The surface of the transcriptional regulator MraZ covered by this 82-residue minibinder was built mainly from helices and their adjoining loops. It combined a hydrophobic patch of leucine, isoleucine, valine and methionine side chains with polar and charged groups. All structures and outcomes described here were predicted by computation, and none was measured experimentally.

Target sequence: MIFLSTYENKIDAKGRVSVPASFRAVLEAQQQPLIITRSLTDDCLQGQGAQRMNQIVNVLDTMDSLSPEVQMLQAMLANAQEMKPDSEGRIMLPEDFLNFAELSTTVMFVGVGRLFEMWNPDTYRARAEAQRQHARTNGLPPLILNPSSNGGEMT

Starting binder sequence: SDMTYEEFAKLFADPEAKQAFIKGLDEKQFKAALLTLLKLLFANGGILRNSGDPVEREEGDQRAKTVWEMIQDFLEIWLANQ

Structure prediction before any mutation:
């Protein structure tokens, strides 16, 4: 089971937003709580099952805690929050998450395989336009059909 | 010395080579390789993501995403074989 497709849902005044039903079905099939984090790599939020996050944490606990790279990943994971969709499938986004991803009225949910992302729609569209301009200048990026090797095909 | 981004990307693009590499690591080698991937995650993404050029920022974002996925594959395969 993987997260696919793009959905656009409104945020209410309390910061609640519906998680797409297909994404909830993936989490239910995995029997895992939903974990939301700030993205390491983008100005978006990420959602995934708790087991993946727990595996990362367990490995980091065995590494040199004085390493700056270990400390940086641990600090990112410290902002992770478990969220349970309510009976209507909604989650409450705390203010610091809304501010981080610049979310106000609408969230764009983007399934990207092993996780999903939550974007400000304008930020996401601007990023897609930049990618289109890059492709026109430098050619199309390679397609990667194996999820475990996404983005690794450079040769 | 440590593997480069390009060396990891090439290795991880081949499912059989990836599996063989990861399964062949002992615990010390595993932690060293993971640390190298973490360095690539923060160094490559950080330099390009701070560029004033939108194209360079997008390239940095893409590299960081690729490295993050390699880290997740790396962890998944190694833990499954322990």
């Amino acid at each position: 089971m993987i997260f696919l497709s793009t959905y656009e849902n409104k945020i209410d005044a309390k910061g609640r937003v519906s998680v797409p039903a297909s994404f909830r079905a993936v989490l239910e099939a995995q029997q895992q709580p939903l974990i939301i984090t700030r993205s390491l790599t983008d100005d978006c939020l990420q959602g995934q099952g708790a087991q993946r996050m727990n595996q990362i944490v367990n490995v980091l606990d065995t590494m040199d805690s004085l390493s700056p790279e270990v400390q940086m990943l641990q600090a990112m994971l410290a902002n992770a929050q478990e969220m349970k969709p309510d009976s209507e499938g909604r989650i409450m986004l705390p203010e610091d998450f809304l501010n981080f991803a610049e979310l106000s009225t609408t969230v764009m949910f983007v399934g990207v395989g092993r996780l999903f992302e939550m974007w400000n729609p304008d930020t996401y569209r601007a990023r897609a336009e930049a990618q289109r301009q890059h492709a026109r200048t430098n050619g199309l990026p390679p397609l990667i059909l194996n999820p475990s090797s996404n983005g690794g095909e450079m040769t | 010395s440590d593997m480069t981004y390009e060396e990891f990307a090439k290795l991880f693009a081949d499912p059989e080579a990836k599996q063989a590499f990861i399964k062949g690591l002992d615990e010390k080698q595993f932690k060293a390789a993971l640390l190298t991937l973490l360095k690539l995650l923060f160094a490559n993404g950080g330099i390009l993501r701070n560029s004033g050029d939108p194209v360079e920022r997008e390239e940095g974002d893409q590299r960081a995403k690729t490295v993050w996925e390699m880290i997740q594959d790396f962890l998944e395969i190694w833990l499954a074989n322990q």

The binder met this surface with its third and fourth helices. Each trial was made on, and compared with, the baseline, meaning the best design up to that point. Replacements were carried forward only when the variant improved on it.

## Trial 1: Leu38

The mutant with alanine in place of binder Leu38 was classified as affinity-reducing in the prediction. Leucine, on helix 3, had rested against target Glu69. The variant could not be placed reliably on the target, so lost packing from the shorter side chain was only an inference.

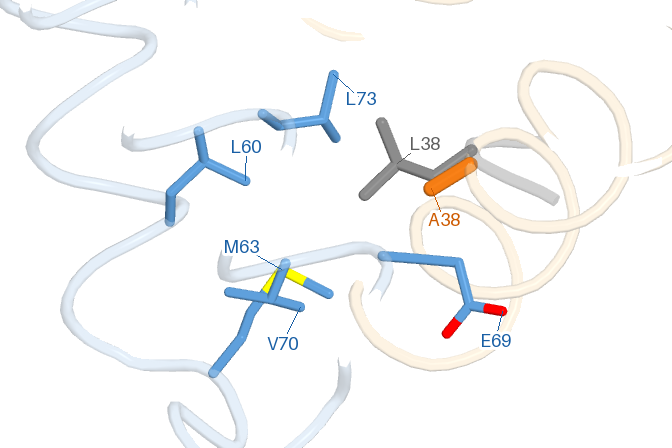
Alanine (orange) in place of binder Leu38 (gray), with target residues including Met63, Glu69 and Leu73 in blue. Each close-up shows one of several predicted models, with close polar atoms joined by dashes; the discussion ignores those that don't recur across predictions.

## Trial 2: Gly45

With leucine in place of binder Gly45, the variant was expected to bind more strongly than the baseline. Glycine had made no lasting contact from helix 3, whereas leucine reached target loop residues Leu40 and Thr41, and the binder shifted its position. Added nonpolar contact and leucine's greater helix propensity may both have helped. The replacement was carried forward.

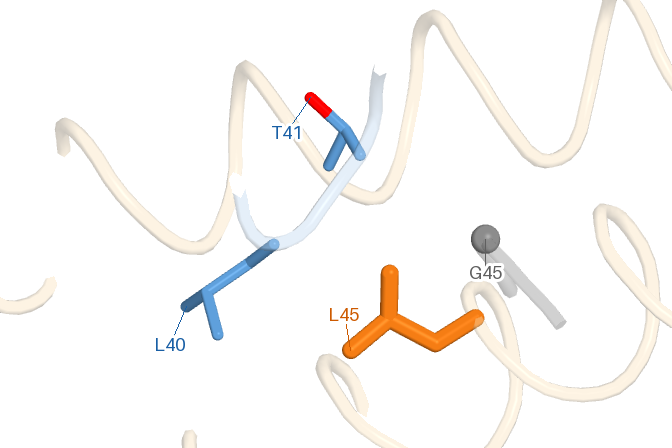
Leucine in place of binder Gly45, with target Leu40 and Thr41.

## Trial 3: Leu38 and Val55

Isoleucine in place of binder Leu38, together with aspartate in place of Val55, boosted predicted binding. Where leucine had engaged only target Glu69, the differently branched isoleucine also met Met63 and Leu73, suitable partners for a hydrocarbon side chain. On helix 4, valine had lacked a steady partner, and aspartate grazed target His134 and Asn138. Neither replacement was tested alone, so the gain belonged to the pair, and both entered the baseline.

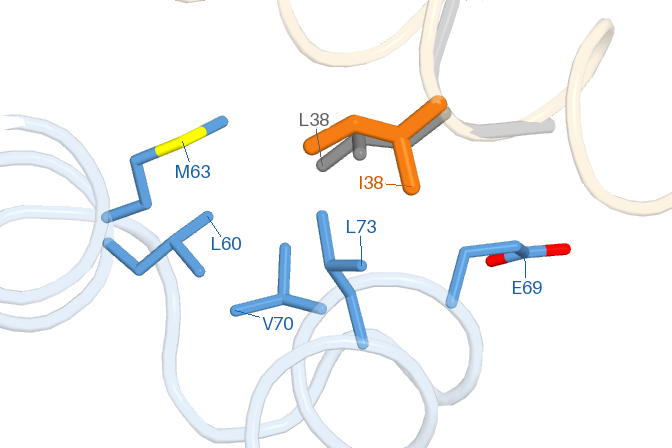
Isoleucine in place of binder Leu38, with target Met63, Glu69 and Leu73.

## Trial 4: Ala64 and Lys65

Versus the baseline, the variant with valine in place of binder Ala64 and arginine in place of Lys65 was predicted to be the weaker binder. On helix 4, valine pressed against target Thr41, which alanine had only brushed. Arginine reproduced lysine's contacts, lying against target Thr41 and pairing with Asp42 near the like-charged Arg127. Binder Gln72 gained a hydrogen bond to target Arg52, while binder Leu45 lost target Thr41. Crowding at this loop was plausible, but could not be assigned to either replacement.

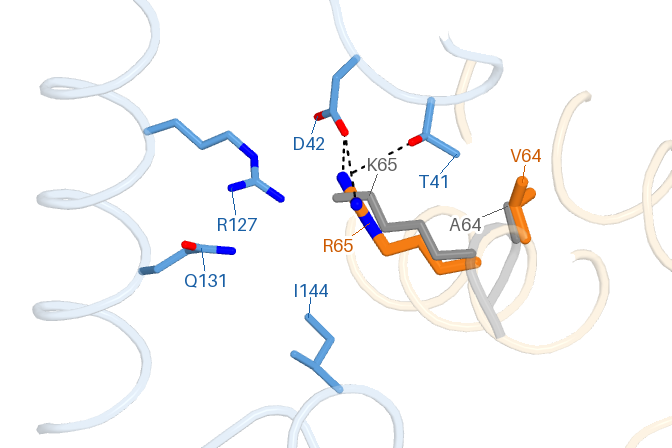
Valine and arginine in place of binder Ala64 and Lys65, with target Thr41, Asp42 and Arg127.

## Trial 5: Lys31

With tyrosine in place of binder Lys31, the modelled interaction was essentially unaffected. The helix 3 lysine had lain against target Thr62 and hydrogen-bonded to its backbone. Tyrosine also bonded to Thr62 and leaned on target Met63, apparently an even exchange. The baseline kept lysine.

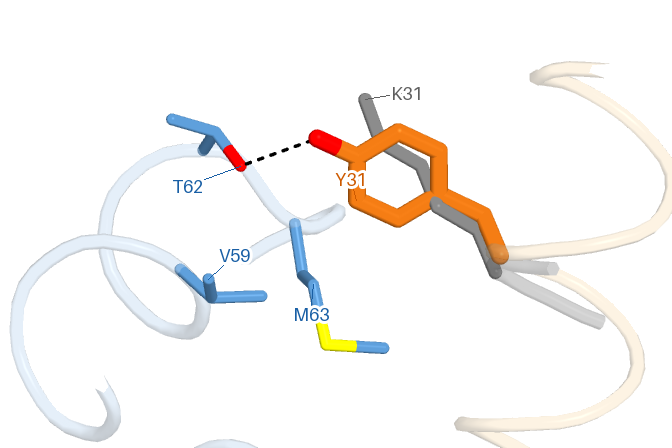
Tyrosine in place of binder Lys31, with target Val59, Thr62 and Met63.

## Trial 6: Glu58

Histidine in place of binder Glu58 was computed to be affinity-neutral and was not adopted. Both side chains lay against target His134 from helix 4, suggesting that this contact did not require a negative charge.

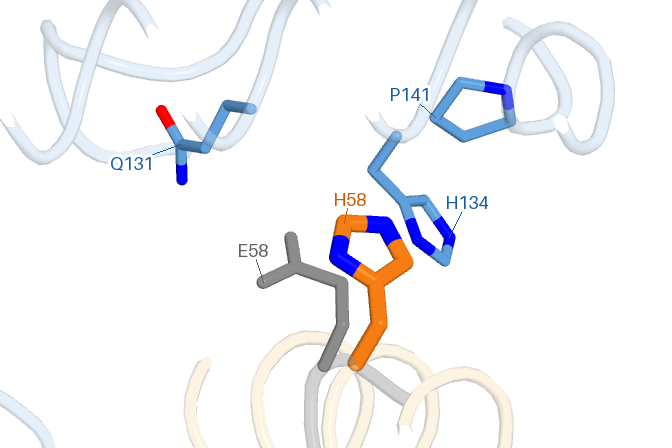
Histidine in place of binder Glu58, with target Gln131 and His134.

## Trial 7: Leu41

The variant with threonine in place of binder Leu41 was expected to bind far more weakly than the baseline. Leucine, on helix 3, had lightly touched target Leu40 and Leu73, and threonine kept only the former contact. The binder also moved: its Trp68 lost target Ile56 and Leu77, its Phe42 traded target Met76 for Leu40, and its Leu34 and Leu35 gained target Val59 and Met63, respectively. Leucine may therefore have supported the surrounding interface in a way that the smaller, polar threonine could not.

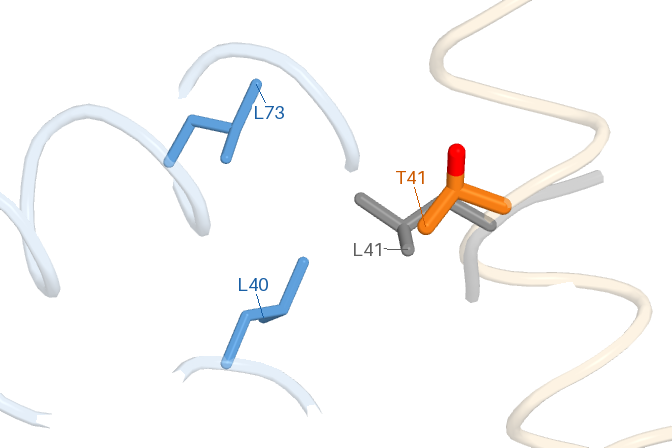
Threonine in place of binder Leu41, with target Leu40 and Leu73.

## Trial 8: Leu34

Phenylalanine in place of binder Leu34 left predicted binding much as it was. The larger ring on helix 3 kept leucine's contact with target Met63 and added Val59, while binder Leu75 gained target Gln55. However, binder Ile38, Leu45 and Leu79 lost target Met63, Thr41 and Val59, respectively. Packing seemed merely redistributed, and leucine stayed.

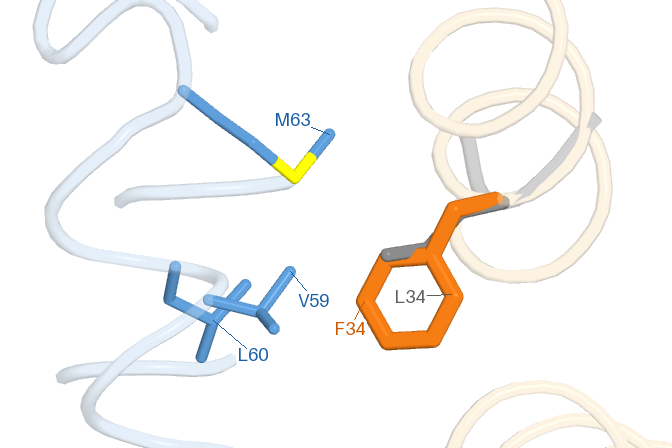
Phenylalanine in place of binder Leu34, with target Val59 and Met63.

## Trial 9: Phe42

With asparagine in place of binder Phe42, the variant was predicted to bind about as well as the baseline. The helix 3 ring had covered target Glu69, Met72, Leu73 and Met76. Asparagine retained the first two and hydrogen-bonded to the Glu69 backbone, while binder Leu41 and Leu45 took up Leu73 and Met76, respectively. Binder Gln72 also bonded to target Arg52. These gains may have offset the missing ring, but the baseline was unchanged.

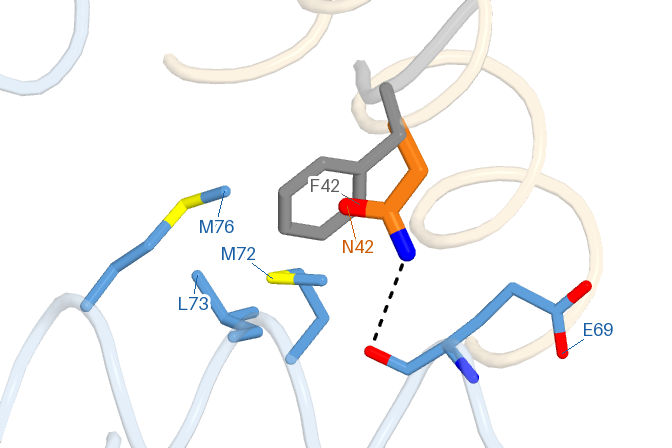
Asparagine in place of binder Phe42, with target Glu69, Met72, Leu73 and Met76.

## Trial 10: Lys65

With glutamate in place of binder Lys65, the modelled interaction suffered. Lysine had contacted target Thr41 and formed a salt bridge with Asp42. Glutamate lost both and set a negative charge beside that aspartate, so attraction probably gave way to repulsion.

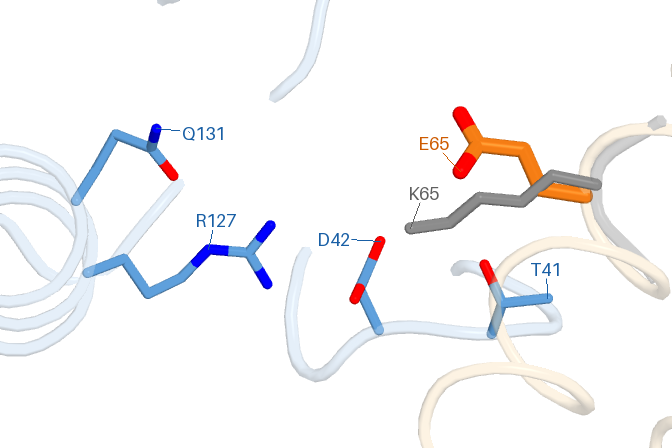
Glutamate in place of binder Lys65, with target Thr41, Asp42 and Arg127.

## Trial 11: Lys31 and Leu41

The mutant with leucine in place of binder Lys31 and glutamate in place of Leu41 was predicted to be strongly affinity-reducing. No dependable bound arrangement emerged to compare with the old contacts, those of lysine with target Thr62 and of leucine, faintly, with target Leu40 and Leu73. A charge in hydrophobic surroundings would fit the sensitivity of binder position 41 in trial 7, although the two effects were not separated.

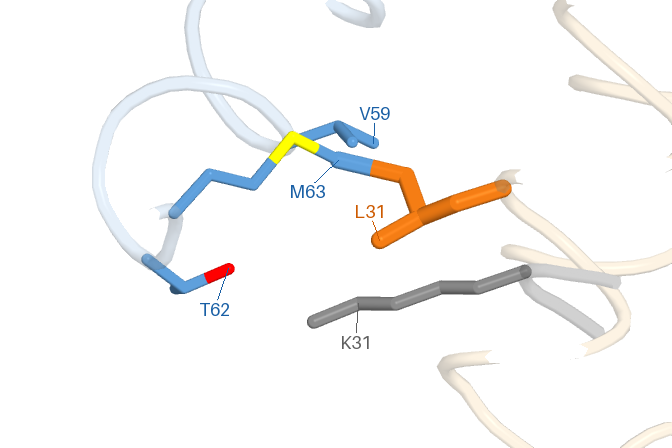
Leucine in place of binder Lys31, with target Val59, Thr62 and Met63.

## Trial 12: Gln62 and Trp78

With glutamate in place of binder Gln62 and tyrosine in place of Trp78, binding was expected to be on par with the baseline. On helix 4, glutamate lost glutamine's glancing contact with target His134, and neither aromatic residue engaged the target steadily. Binder Glu58 gained a hydrogen bond to His134 without evident benefit. Neither replacement was kept.

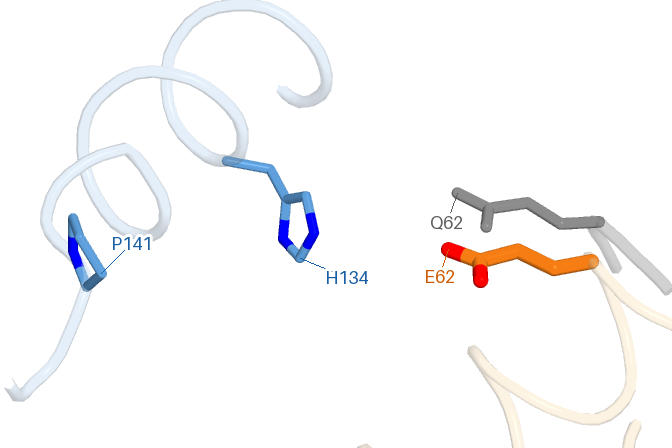
Glutamate in place of binder Gln62, with target His134 and Pro141.

## Trial 13: Glu69

Tryptophan in place of the binder's own Glu69 made no appreciable difference to computed binding and was not retained. Neither side chain held a target contact from this helix 4 position, which probably explained the tolerance.

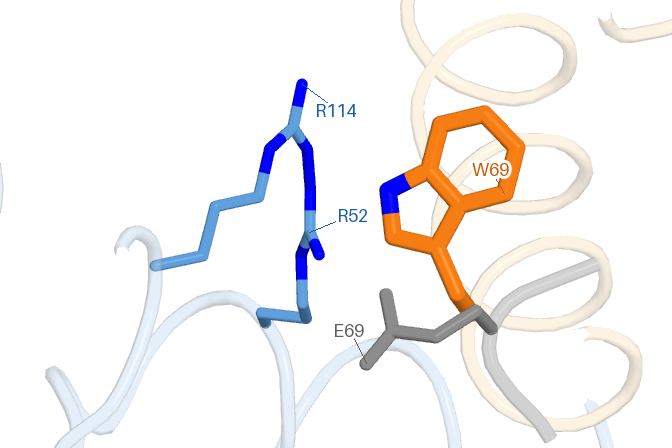
Tryptophan in place of binder Glu69, with target Arg52 and Arg114.

## Trial 14: Lys39

Against the baseline, the variant with tyrosine in place of binder Lys39 was predicted to be much the weaker binder. Both residues lay against target Glu69 from helix 3, and binder Leu35 gained target Met63, so the contacts did not explain the drop. Removing a positive charge near the glutamate was one possible cause.

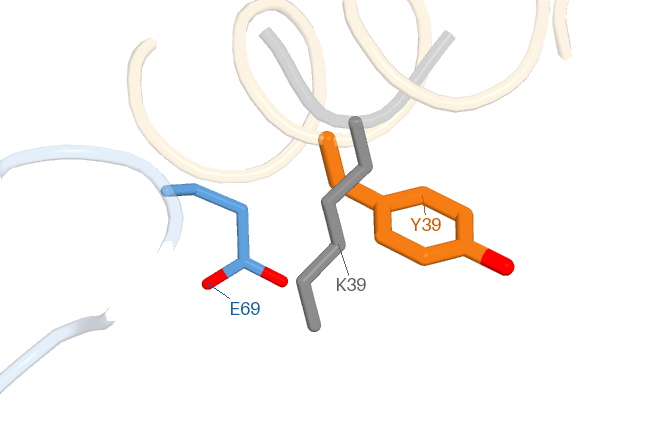
Tyrosine in place of binder Lys39, with target Glu69.

## Trial 15: Ala64

With glutamine in place of binder Ala64, the predicted interaction suffered severely. As with valine in trial 4, a light touch on target Thr41 became firmer, binder Leu45 lost that threonine, and binder Gln72 bonded to target Arg52. The repeated pattern suggested little room beside the loop for anything larger than alanine.

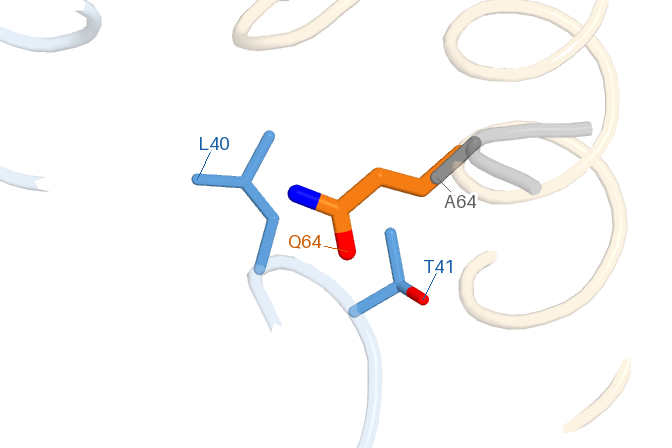
Glutamine in place of binder Ala64, with target Leu40 and Thr41.

## Trial 16: Phe30

Histidine in place of binder Phe30 was computed to be affinity-reducing. Phenylalanine had covered target Val59 from helix 3, whereas histidine found no stable partner. Binder Trp78 picked up Val59, but apparently did not compensate for the loss of the nonpolar ring.

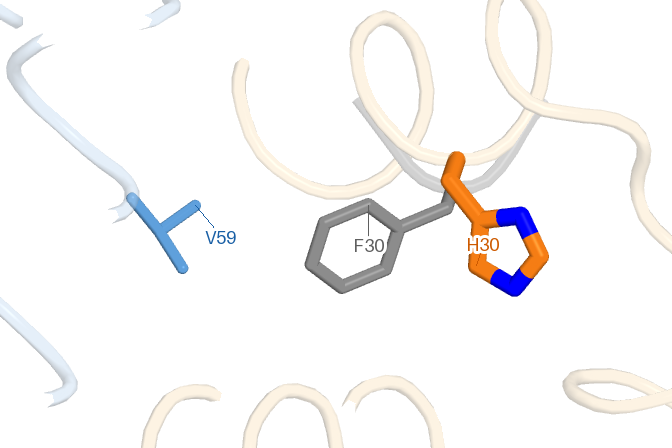
Histidine in place of binder Phe30, with target Val59.

## Trial 17: Asp61

The variant with arginine in place of binder Asp61 was expected to bind more strongly than the baseline. The helix 4 aspartate had sat near the like-charged target Asp42. Arginine formed a salt bridge with it, hydrogen-bonded to the backbone of target Thr41, and lay against Thr41 and Arg127. Binder Glu58 also paired with target Arg127, and binder Asp55 reached target Thr137. Turning repulsion into attraction presumably outweighed the closeness of the two arginines. This variant became the baseline.

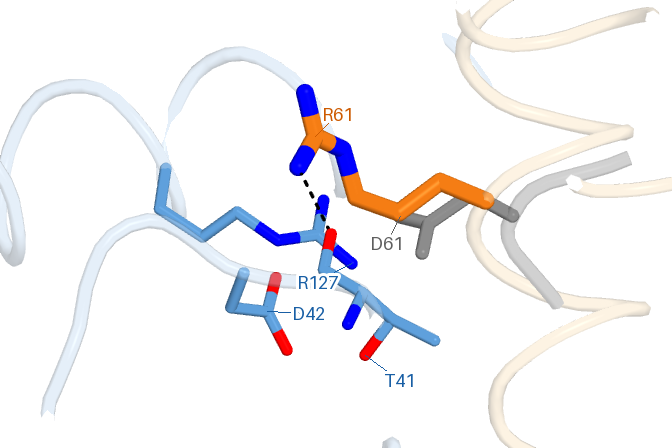
Arginine in place of binder Asp61, with target Thr41, Asp42 and Arg127.

## Trial 18: Gln62

Alanine in place of binder Gln62 left modelled binding about where it was, and glutamine stayed. Faint contacts with target Gln131 and His134 disappeared, as did that between binder Asp55 and target Thr137, suggesting that they contributed little.

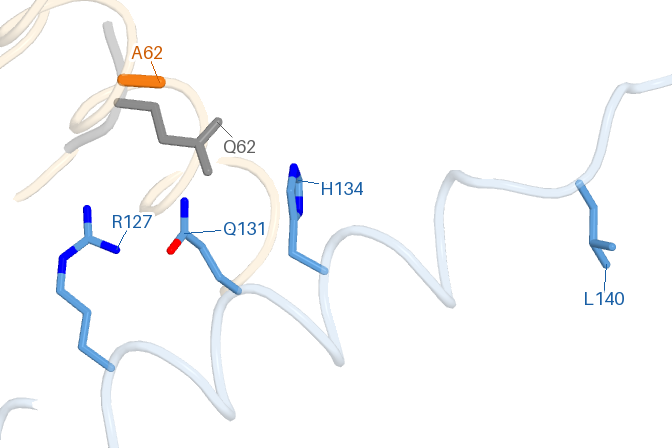
Alanine in place of binder Gln62, with target Gln131 and His134.

## Trial 19: Gln62

With glutamate in place of binder Gln62, now alone, the variant was predicted to be about as good a binder as the baseline. Glutamate skimmed target His134 but no longer Gln131, consistent with a peripheral position. It was not adopted.

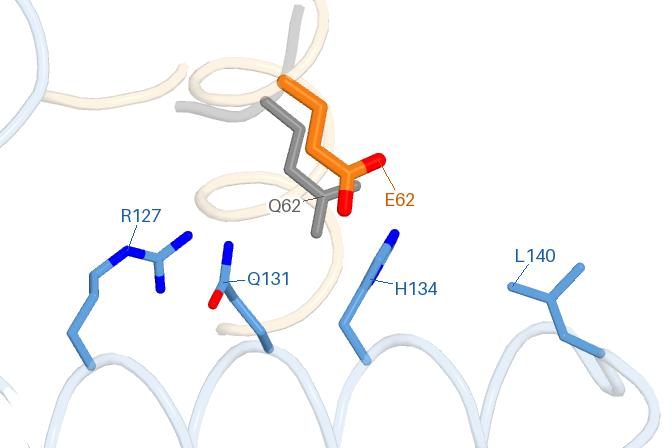
Glutamate in place of binder Gln62, with target Arg127, Gln131 and His134.

## The resulting design and the target's preferences

The best design was that of trial 17, with isoleucine in place of Leu38, leucine in place of Gly45, aspartate in place of Val55 and arginine in place of Asp61. It was predicted to bind far better than the starting design, and its interface was modelled with confidence.

Final binder sequence: SDMTYEEFAKLFADPEAKQAFIKGLDEKQFKAALLTLIKLLFANLGILRNSGDPDEREEGRQRAKTVWEMIQDFLEIWLANQ

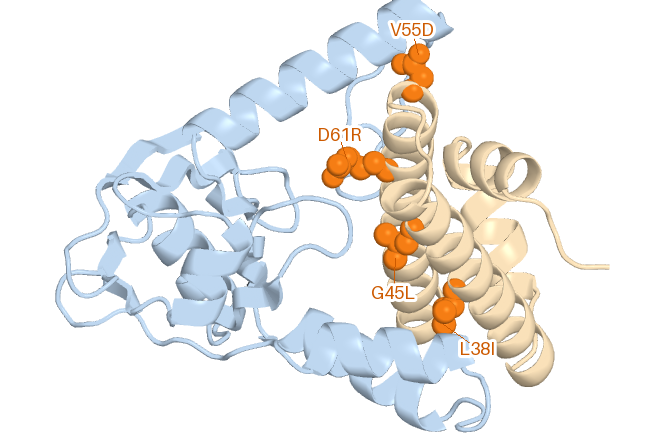
The final complex, with the target in pale blue, the binder in pale orange and side chains differing from the start as orange spheres.

The predictions favored nonpolar side chains along binder helix 3: Phe30 against target Val59, Leu34 and Ile38 against target Met63, and Leu45 against target Thr41. Binder Leu41 appeared important despite little direct contact, whereas the well-packed Phe42 could give way to asparagine. On helix 4, Trp68, Leu75 and Leu79 covered the patch around target Ile56 and Val59, and binder Glu76 paired with target Arg114, although these four were never varied.

The predictions also favored positive charge near the target's acidic residues, with binder Arg61 and Lys65 at target Asp42 and, less clearly explained, binder Lys39 at target Glu69. They disfavored acidic side chains facing Asp42 and, in the binder, polar residues at positions 30 and 41, alanine at 38, tyrosine at 39 and added bulk at 64. Binder positions 58, 62, 69 and 78 tolerated the replacements tried, but offered no predicted gain.